Biochemist: The target is an Fe-S oxidoreductase from Microbacteriaceae, and the chain we have may be just one domain of it. The binder is a nanobody of 125 residues. Both are numbered sequentially along the chains shown here.
Target sequence: MRLGVRWNSREVPHPSVPEPLHSAIHAQEAEHRDAEAWTLTWLEGRAHCRLDALVLVAEQPDGSVSVTSLVGDALSADDDDDDWLT
Starting nanobody: QVQLVESGGGSVQAGGSLRLSCAASGRFSSIDMMAWFRQAPGKERENVAVIEWIIGSTYYAESVKGRFTISRDNAKNTVYLQMNSLKPEDTAVYYCAADVYYPGRIGEFEYFDYWGQGTQVTVSS

Backbone model:
Amino acid sequence: MRLGVRWNSREVPHPSVPEPLHSAIHAQEAEHRDAEAWTLTWLEGRAHCRLDALVLVAEQPDGSVSVTSLVGDALSADDDDDDWLT
Amino acid sequence: QVQLVESGGGSVQAGGSLRLSCAASGRFSSIDMMAWFRQAPGKERENVAVIEWIIGSTYYAESVKGRFTISRDNAKNTVYLQMNSLKPEDTAVYYCAADVYYPGRIGEFEYFDYWGQGTQVTVSS
Repeated sequence: MRLGVRWNSREVPHPSVPEPLHSAIHAQEAEHRDAEAWTLTWLEGRAHCRLDALVLVAEQPDGSVSVTSLVGDALSADDDDDDWLT
Repeated sequence: QVQLVESGGGSVQAGGSLRLSCAASGRFSSIDMMAWFRQAPGKERENVAVIEWIIGSTYYAESVKGRFTISRDNAKNTVYLQMNSLKPEDTAVYYCAADVYYPGRIGEFEYFDYWGQGTQVTVSS
């Protein structure tokens, strides 16, 4: 399994972070100035860069970069206490 | 300071099903990832399934795709492994593993620092 990496928001991304993600990462840092840290993980050979619980910057299968807000229903996870798993 | 407690292991005939659970407790800011690993006698430990906790994305080893499902209950800090269509080669000790975040945890990491004690799964032909 490929190593993950964490780095502080608004510091230089770790060298293992794919170059195509860098501009989206910098844009999200400007949007979230008080965010703490990025976490890079690799699933199915694609990079997922998550900023706290706020946003995901990810490689897509077609090579494009997506930006997905993770805020919206972080609290609905508490309301999701087994409804899903009937 | 994270404890992982697995449950749900046991013996079953080939073609059967089992559901494993693992509850995380202790001191951490958030769970980043949880996973299931397994180790058969004489073999190296291998990853079976991973879930990115906040994102919800999942990964499966090719040998279990379509048969096993990882899921989570965020309110209970609990991960599950639903194992269907079990085969004798699925016989192993299954380990829950977790990666958690707290401030200052920077740099490269192997994904999992905390491990459960393991639960035996035995599939008879």
Where on the target does the nanobody sit?

Structural biologist: On a sheet surface. Strand residues V5 to N8, A37 to L43, H48, R50 and L56 supply much of it, and loop residues M1 to G4, E36, D52, A53 and L70 fill in the edges. It mixes greasy patches with charge: R2, R6 and R50 are positive, E36 negative. The structures and binding outcomes we discuss were all computed, not measured. Whether any of these designs really binds is unknown.

Biochemist: How does the starting nanobody use that surface?

Structural biologist: In CDR1, its D32 pairs with the target's R6 and R50. In CDR2, E52 hydrogen-bonds to T41 and H48, while I54 and I55 lie over R50 and its neighbours A53 and L56. CDR3 does the most. D99 forms a salt bridge with R6, Y101 reaches E36, I106 covers R6, W7 and N8, and the backbones of G107 and F109 hydrogen-bond to the backbones of R6 and G4. Y111 spans M1 to G4 and T41.

Biochemist: Trial 1 is I106→S/F109→Y/Y111→W, all in CDR3. How does it do?

Structural biologist: It scores far below the incumbent, which stays as it was. The model finds no dependable placement for this variant, so there are no new contacts to read. Before the change, I106 and F109 give greasy cover along the target's first strand and Y111 hydrogen-bonds to the backbone of R2 and W42. Serine is smaller and more polar than isoleucine, so lost cover may contribute, but the three changes can't be separated.

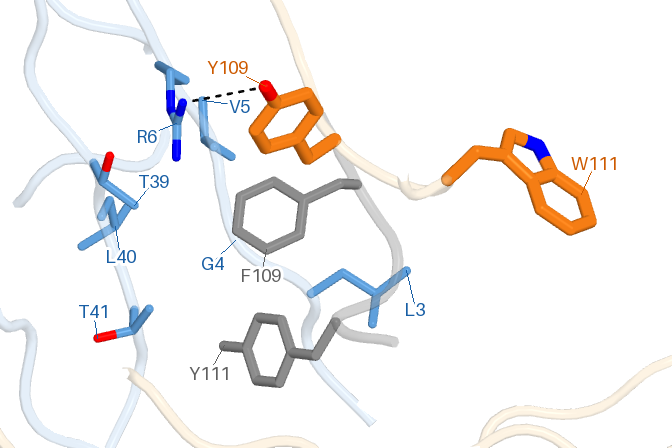
Close-up of F109→Y and Y111→W, with the old side chains gray, the new ones orange and target residues including G4, R6, T39 and T41 blue. These views use one predicted model apiece and draw its polar contacts as dashes; only those that persist from model to model count as bonds in the text.

Biochemist: Trial 2 is E52→Q/E108→I. Each removes a negative charge, one in CDR2 and one in CDR3. What follows?

Structural biologist: It scores level with the incumbent, so neither change is carried forward. Q52 keeps the hydrogen bond to the target's T41 but loses H48 and L43. I108 still touches L3 and H14, without E108's hydrogen bond to H14. Perhaps the greasy contact at 108 makes up for the lost polar ones; the pair doesn't tell us.

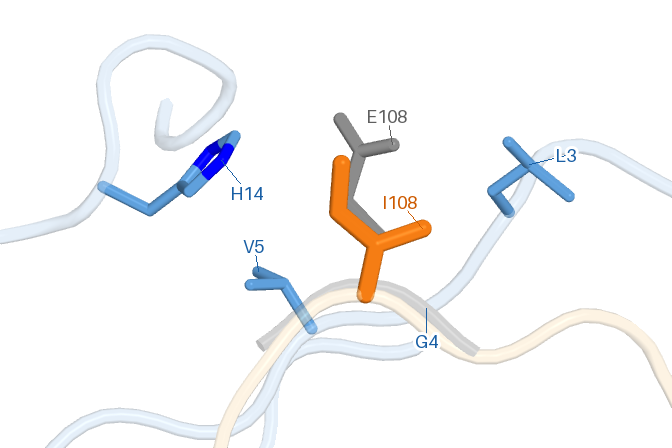
Close-up of E108→I beside the target's L3, G4, V5 and H14.

Biochemist: Trial 3 is S29→R/I106→V/E108→P. S29 is in CDR1 and has no steady partner on the target. Does the set help?

Structural biologist: Yes, it scores above the incumbent, and all three changes are carried forward. R29 forms a salt bridge with the target's E36, a natural match of opposite charges and a plausible source of the gain. V106 is smaller and keeps only W7. P108 gives up the hydrogen bond to H14 but still touches it, and adds V5. Y111 also gains R2. Since the changes arrive together, none can claim the result.

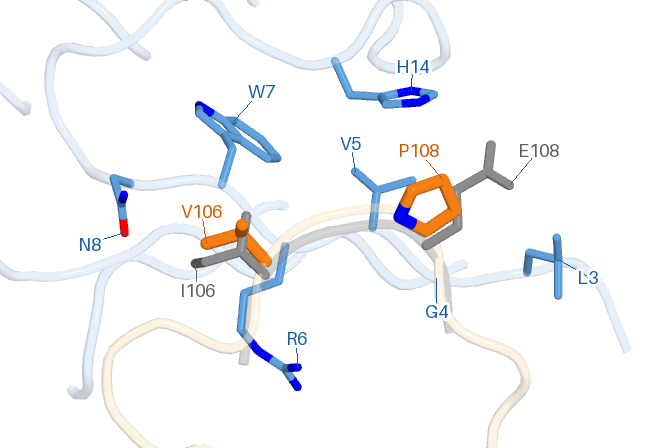
Close-up of E108→P and I106→V beside target residues including V5, R6, W7 and H14.

Biochemist: Trial 4 is S30→L/S57→I/V106→T. That puts greasy side chains in CDR1 and CDR2 and a more polar one in CDR3.

Structural biologist: It scores below the incumbent, and nothing is kept. I57 reaches much more of the target than S57 does, covering T41, W42, L43 and H48, and T106 touches R6 as well as W7. L30 finds no steady partner. Meanwhile the whole nanobody shifts: M33 leaves T41, I54 leaves A53, and E52 swaps its hydrogen bond to T41 for a salt bridge with R50. Perhaps the new greasy cover doesn't repay that rearrangement.

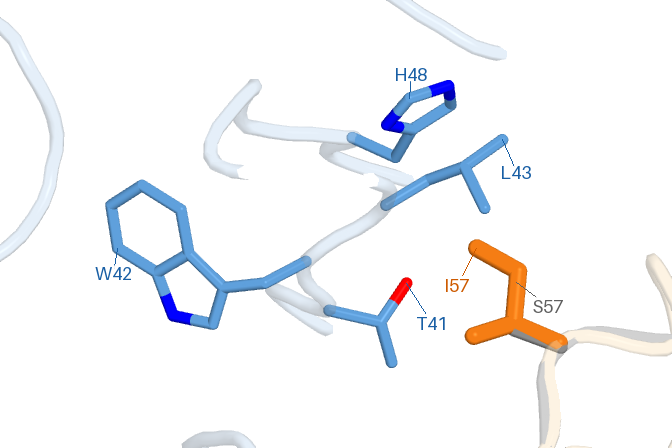
Close-up of S57→I beside the target's T41, W42, L43 and H48, with the old binder laid onto the new pose.

Biochemist: Trial 5 is D32→Y/S57→F/F109→W, three aromatic side chains at once.

Structural biologist: It scores far below the incumbent, which remains. The variant has no trustworthy docked arrangement. What was there is clear: D32 pairs with the target's R6 and R50, S57 touches L43, and F109 lies over G4, V5, R6 and T39. Tyrosine has no negative charge to offer two arginines, which is a likely cost, though not one this trial isolates.

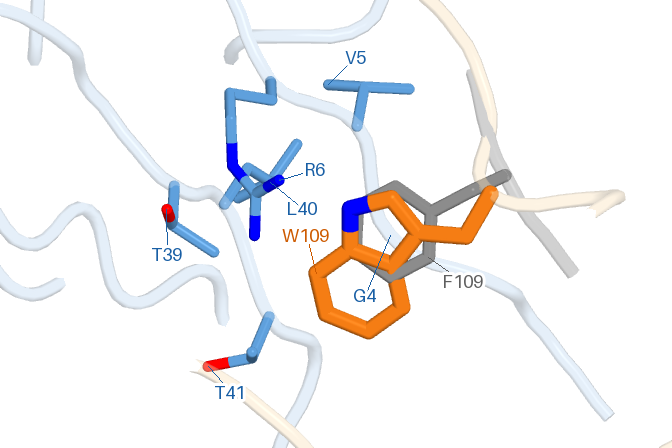
Close-up of F109→W beside target residues including G4, V5, R6 and T39.

Biochemist: Trial 6 is R29→Y/V106→P/F109→W. It touches two positions that changed in trial 3.

Structural biologist: This one also scores far below the incumbent and is dropped. Again the prediction gives no usable contacts. Y29 can't replace the salt bridge between R29 and the target's E36, because it lacks the positive charge. That probably hurts, but V106, which lies against W7, and F109 change too.

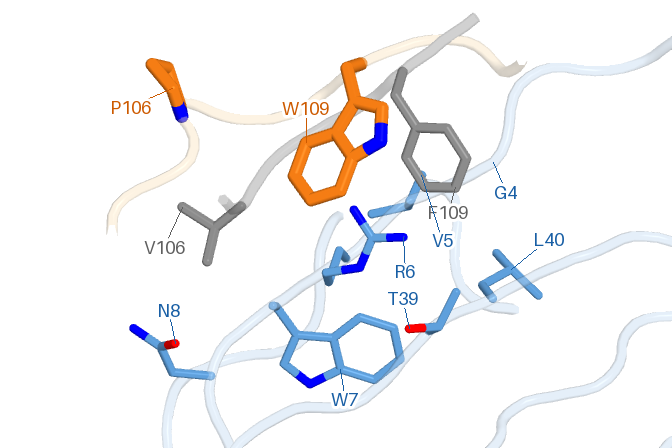
Close-up of F109→W and V106→P, the variant laid onto the earlier design's pose, with target residues including R6, W7 and T39.

Biochemist: Trial 7 is I54→D/Y59→M/F109→Y. So an acid replaces a greasy residue in CDR2, and tyrosine returns at 109.

Structural biologist: It scores far below the incumbent, so the design is unchanged. No reliable interface emerges. In the incumbent, I54 covers the target's R50 and A53, and Y59 lies against L43 and E44. Aspartate might attract R50, but it is shorter and gives little greasy cover, a possible weakness here. The trial can't separate that from the other two changes.

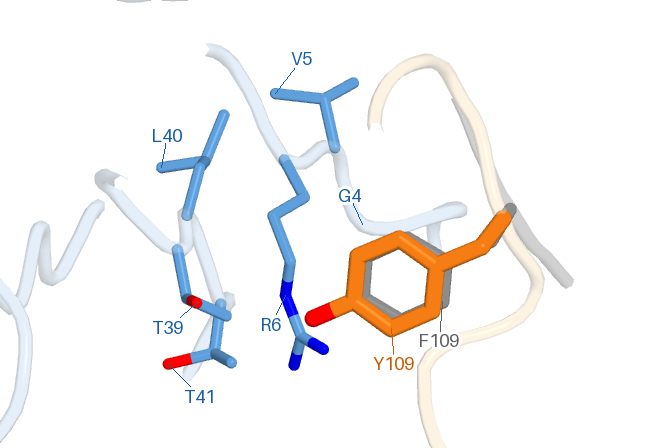
Close-up of F109→Y beside target residues including G4, V5, R6 and T39.

Biochemist: Trial 8 is V106→T/F109→I, a branched aliphatic in place of the phenylalanine.

Structural biologist: It scores below the incumbent, and neither change is kept. Yet the first strand looks well served: T106 touches the target's R6 and W7, and I109 hydrogen-bonds through its backbone to both L3 and G4. M33, N47 and E52 gain contacts as well. Against that, P108 loses H14, E110 loses L3 and Y111 loses M1. These mixed contacts don't explain the lower score.

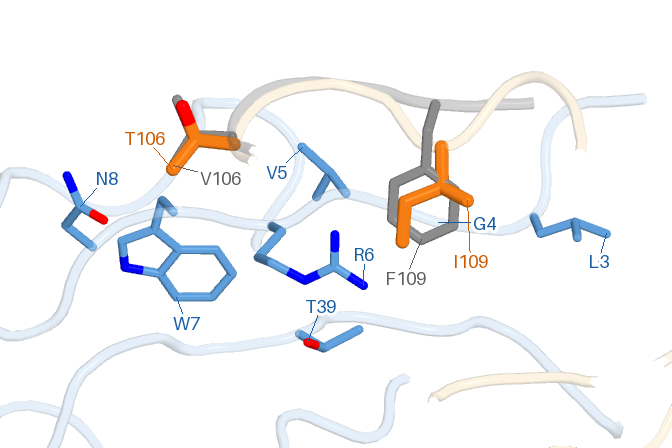
Close-up of F109→I and V106→T beside target residues including L3, G4, R6 and W7.

Biochemist: Trial 9 is I55→L/V100→N/P108→K. The first change looks mild, the other two less so.

Structural biologist: It scores far below the incumbent, which stands. The model doesn't settle on a placement. I55 covers the target's R50 and L56, V100 only grazes R6, and P108 touches V5 and H14. Lysine puts a charge beside greasy V5, a plausible problem, but the leucine and asparagine can't be cleared.

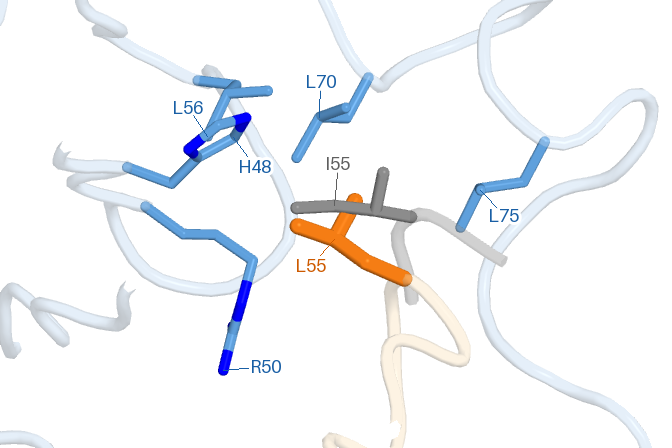
Close-up of I55→L beside target residues including R50, L56 and L70.

Biochemist: Trial 10 is I55→T/P108→L/F109→M. All three positions have come up before, with other replacements.

Structural biologist: It scores below the incumbent, and all three changes are dropped. T55 keeps the target's R50 but loses L56, as might be expected of a smaller, more polar side chain. L108 keeps V5 and loses H14. M109 holds backbone hydrogen bonds to L3 and G4 but no longer covers R6. Y111 loses M1 and R2, including its hydrogen bond to the R2 backbone.

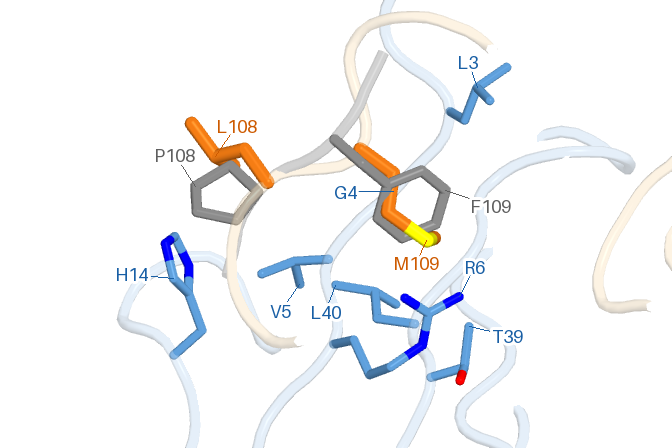
Close-up of F109→M and P108→L beside target residues including L3, V5, H14 and T39.

Biochemist: Trial 11 is R29→H/R105→Y/F109→W. R105 is a positive residue close to the target's R6, so does removing it pay?

Structural biologist: Not in this company: the trial scores below the incumbent, which stays. Y105 only grazes R6. H29 loses the salt bridge with the target's E36, probably because histidine is a less dependable positive charge than arginine. W109 keeps its backbone hydrogen bond to G4 and gains T41 but loses R6. Elsewhere, D99 loses its salt bridge with R6.

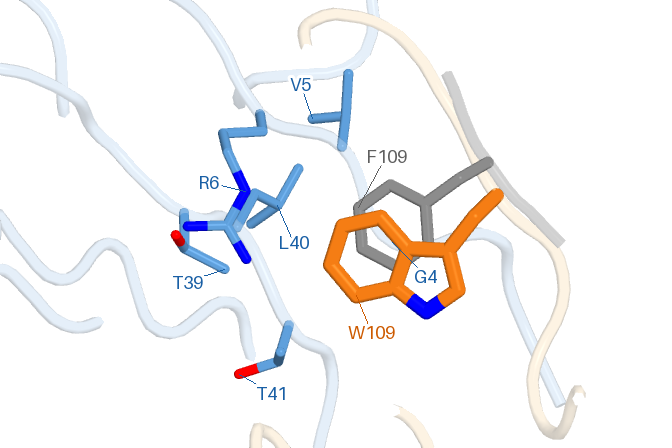
Close-up of F109→W beside target residues including G4, V5, T39 and T41.

Biochemist: Trial 12 is I55→F/P108→G, a larger side chain in CDR2 and none at all in CDR3.

Structural biologist: It scores far below the incumbent, so I55 and P108 stay. There is no dependable pose to compare. Phenylalanine is still greasy but bulkier, and may not fit over the target's R50 and L56. Glycine has no side chain with which to cover V5 and H14. Either could be responsible.

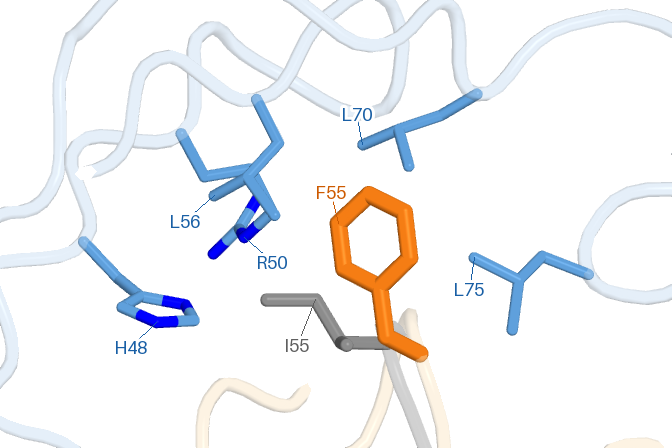
Close-up of I55→F, the variant laid onto the earlier design's pose, with target residues including R50, L56 and L70.

Biochemist: Trial 13 is S30→L/S57→I, the pair from trial 4 without the threonine at 106.

Structural biologist: It scores below the incumbent, and the pair is set aside. So V106→T isn't needed to explain trial 4's result. I57 covers the target's L43 and H48, while L30 just brushes R50. The nanobody shifts again: M33 and E52 give up their earlier contact and hydrogen bond to T41, and Y59 leaves L43. The gain at 57 may not cover those losses.

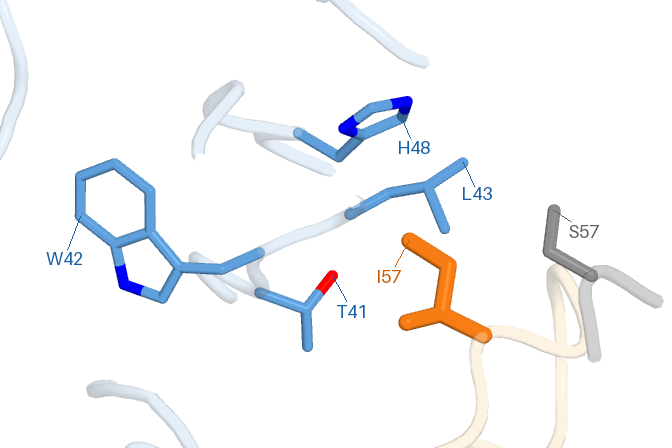
Close-up of S57→I beside the target's T41, W42, L43 and H48.

Biochemist: Trial 14 is I54→L/D99→Y/G107→E. What happens when glycine 107 gains a charged side chain?

Structural biologist: The trial scores far below the incumbent, and nothing carries over. No contacts can be trusted. G107's backbone hydrogen-bonds to the backbone of the target's R6, and a bulky side chain there may disturb that close approach. But I54's cover over R50 and A53 and D99's salt bridge with R6 are altered as well.

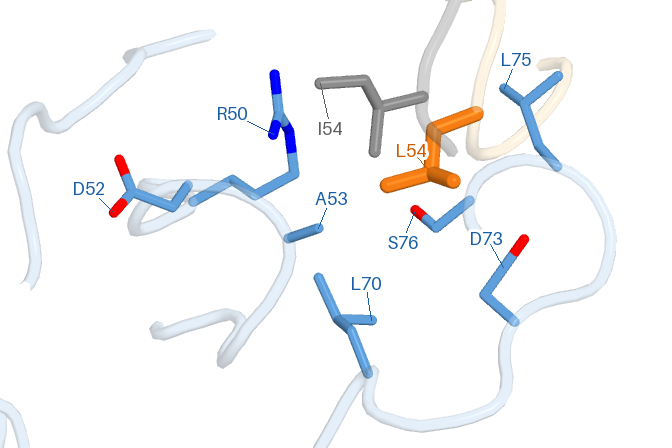
Close-up of I54→L beside target residues including R50, A53 and L70.

Biochemist: Trial 15 is Y102→V/V106→T/F109→I. The last two are trial 8's pair, so this tests what Y102→V adds.

Structural biologist: It scores above the incumbent, and all three changes are carried forward. Against trial 8, the only difference is Y102→V, so in this setting valine turns a losing pair into a gain. The reason isn't visible, since residue 102 has no steady target contact before or after. I109 again hydrogen-bonds through its backbone to the target's L3 and G4. The pose shifts, M33 gains L3 and N47 gains M1, while E52 loses its hydrogen bond to T41.

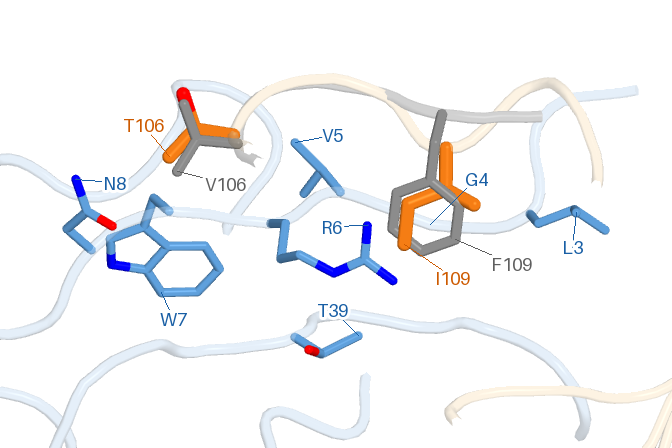
Close-up of F109→I and V106→T beside target residues including L3, G4, R6 and W7.

Biochemist: Trial 16 is I54→G/Y101→W/T106→A. Y101 is the residue that hydrogen-bonds to the target's E36.

Structural biologist: It scores far below the incumbent, which is kept. The prediction offers no firm arrangement. Glycine at 54 removes the side chain that covers the target's R50 and A53, a likely loss. The changes at Y101 and at T106, which touches W7, may matter too.

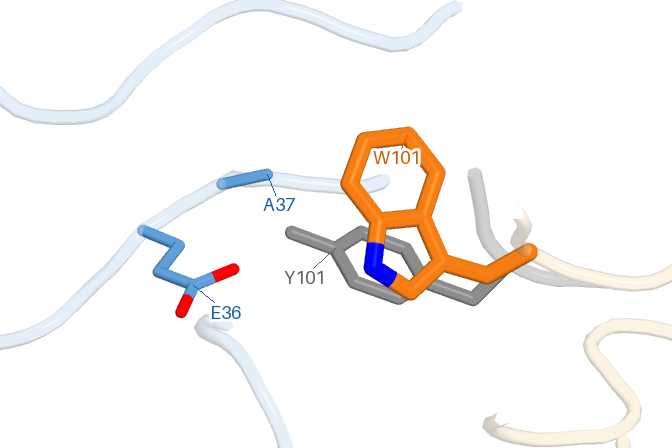
Close-up of Y101→W, the variant laid onto the earlier design's pose, with the target's E36 and A37.

Biochemist: Trial 17 is S30→L/S57→I once more, now on the incumbent from trial 15. Does the new background change the answer?

Structural biologist: No, it still scores below the incumbent, and both serines stay. I57 covers the target's L43 and H48, and the Y59 side chain gains a hydrogen bond to the backbone of W42. But M33 loses T41, and T58 loses its backbone hydrogen bond to E44. L30 again only skims R50, so it may add exposed grease for little return.

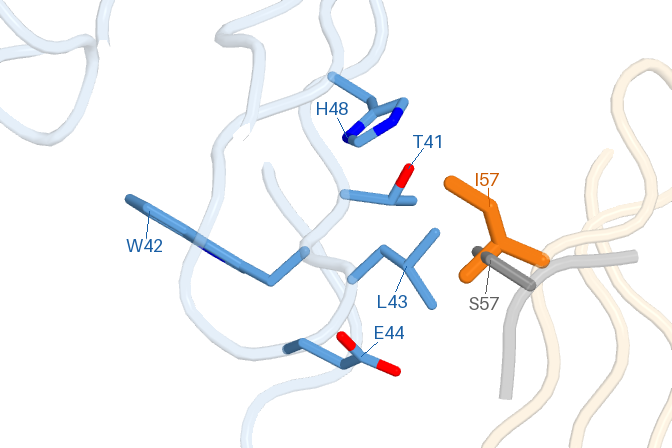
Close-up of S57→I beside target residues including W42, L43, E44 and H48.

Biochemist: Trial 18 is S57→I/D99→T. It leaves S30 alone but gives up an acid that pairs with the target's R6.

Structural biologist: It scores above the incumbent, and both changes are carried forward. I57 now covers the target's W42, L43 and H48, and Y59 hydrogen-bonds to the W42 backbone. T99 has no steady contact, so the salt bridge from 99 is gone, though D32 still pairs with R6. The greasy cover from I57 may outweigh that loss. Neither change is tested alone, so the credit stays shared.

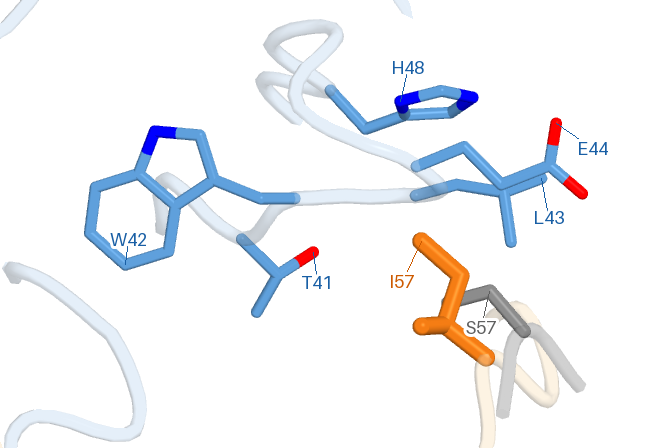
Close-up of S57→I beside target residues including W42, L43, E44 and H48.

Biochemist: Which design is the overall best, then?

Structural biologist: The one from trial 18, which scores far above the start. It carries S29→R, S57→I, D99→T, Y102→V, I106→T, E108→P and F109→I.
Final nanobody: QVQLVESGGGSVQAGGSLRLSCAASGRFRSIDMMAWFRQAPGKERENVAVIEWIIGITYYAESVKGRFTISRDNAKNTVYLQMNSLKPEDTAVYYCAATVYVPGRTGPIEYFDYWGQGTQVTVSS

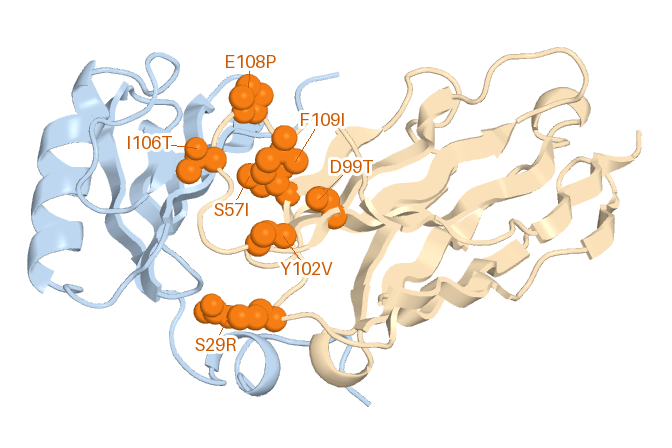
The whole final complex, with the target pale blue, the binder pale orange and the side chains that differ from the start as orange spheres.

Biochemist: What does this target want from a binder?

Structural biologist: The predictions favor charge matched to charge. In the final model, the nanobody's R29 pairs with the target's E36, D32 with R6 and R50, E52 with R50, and E110 with R2. Both trials that remove R29 score lower, as does the one that removes D32, always with other changes alongside. D99 looks replaceable, at least by threonine when I57 is present.

Biochemist: And the greasy positions?

Structural biologist: Keep isoleucine at 54 and 55, over the target's R50, A53, L56 and L70. Every replacement tried there scores lower, though never alone. At 57, isoleucine suits W42, L43 and H48, but it wins only beside D99→T and loses in all three trials with S30→L, so avoid that leucine.

Biochemist: What about CDR3?

Structural biologist: It needs backbone pairing with the target's first strand, so keep G107 next to R6. At 109, isoleucine pairs with L3 and G4, but it wins only with Y102→V. Tyrosine, tryptophan and methionine there all sit in losing sets. Proline at 108 belongs to a winning set, while lysine, leucine and glycine there don't. Threonine at 106 is acceptable in the final setting, touching R6 and W7, and Y101 is worth keeping for its hydrogen bond to E36. Above all, more contacts don't guarantee a better score: trial 8 gains several and still falls short.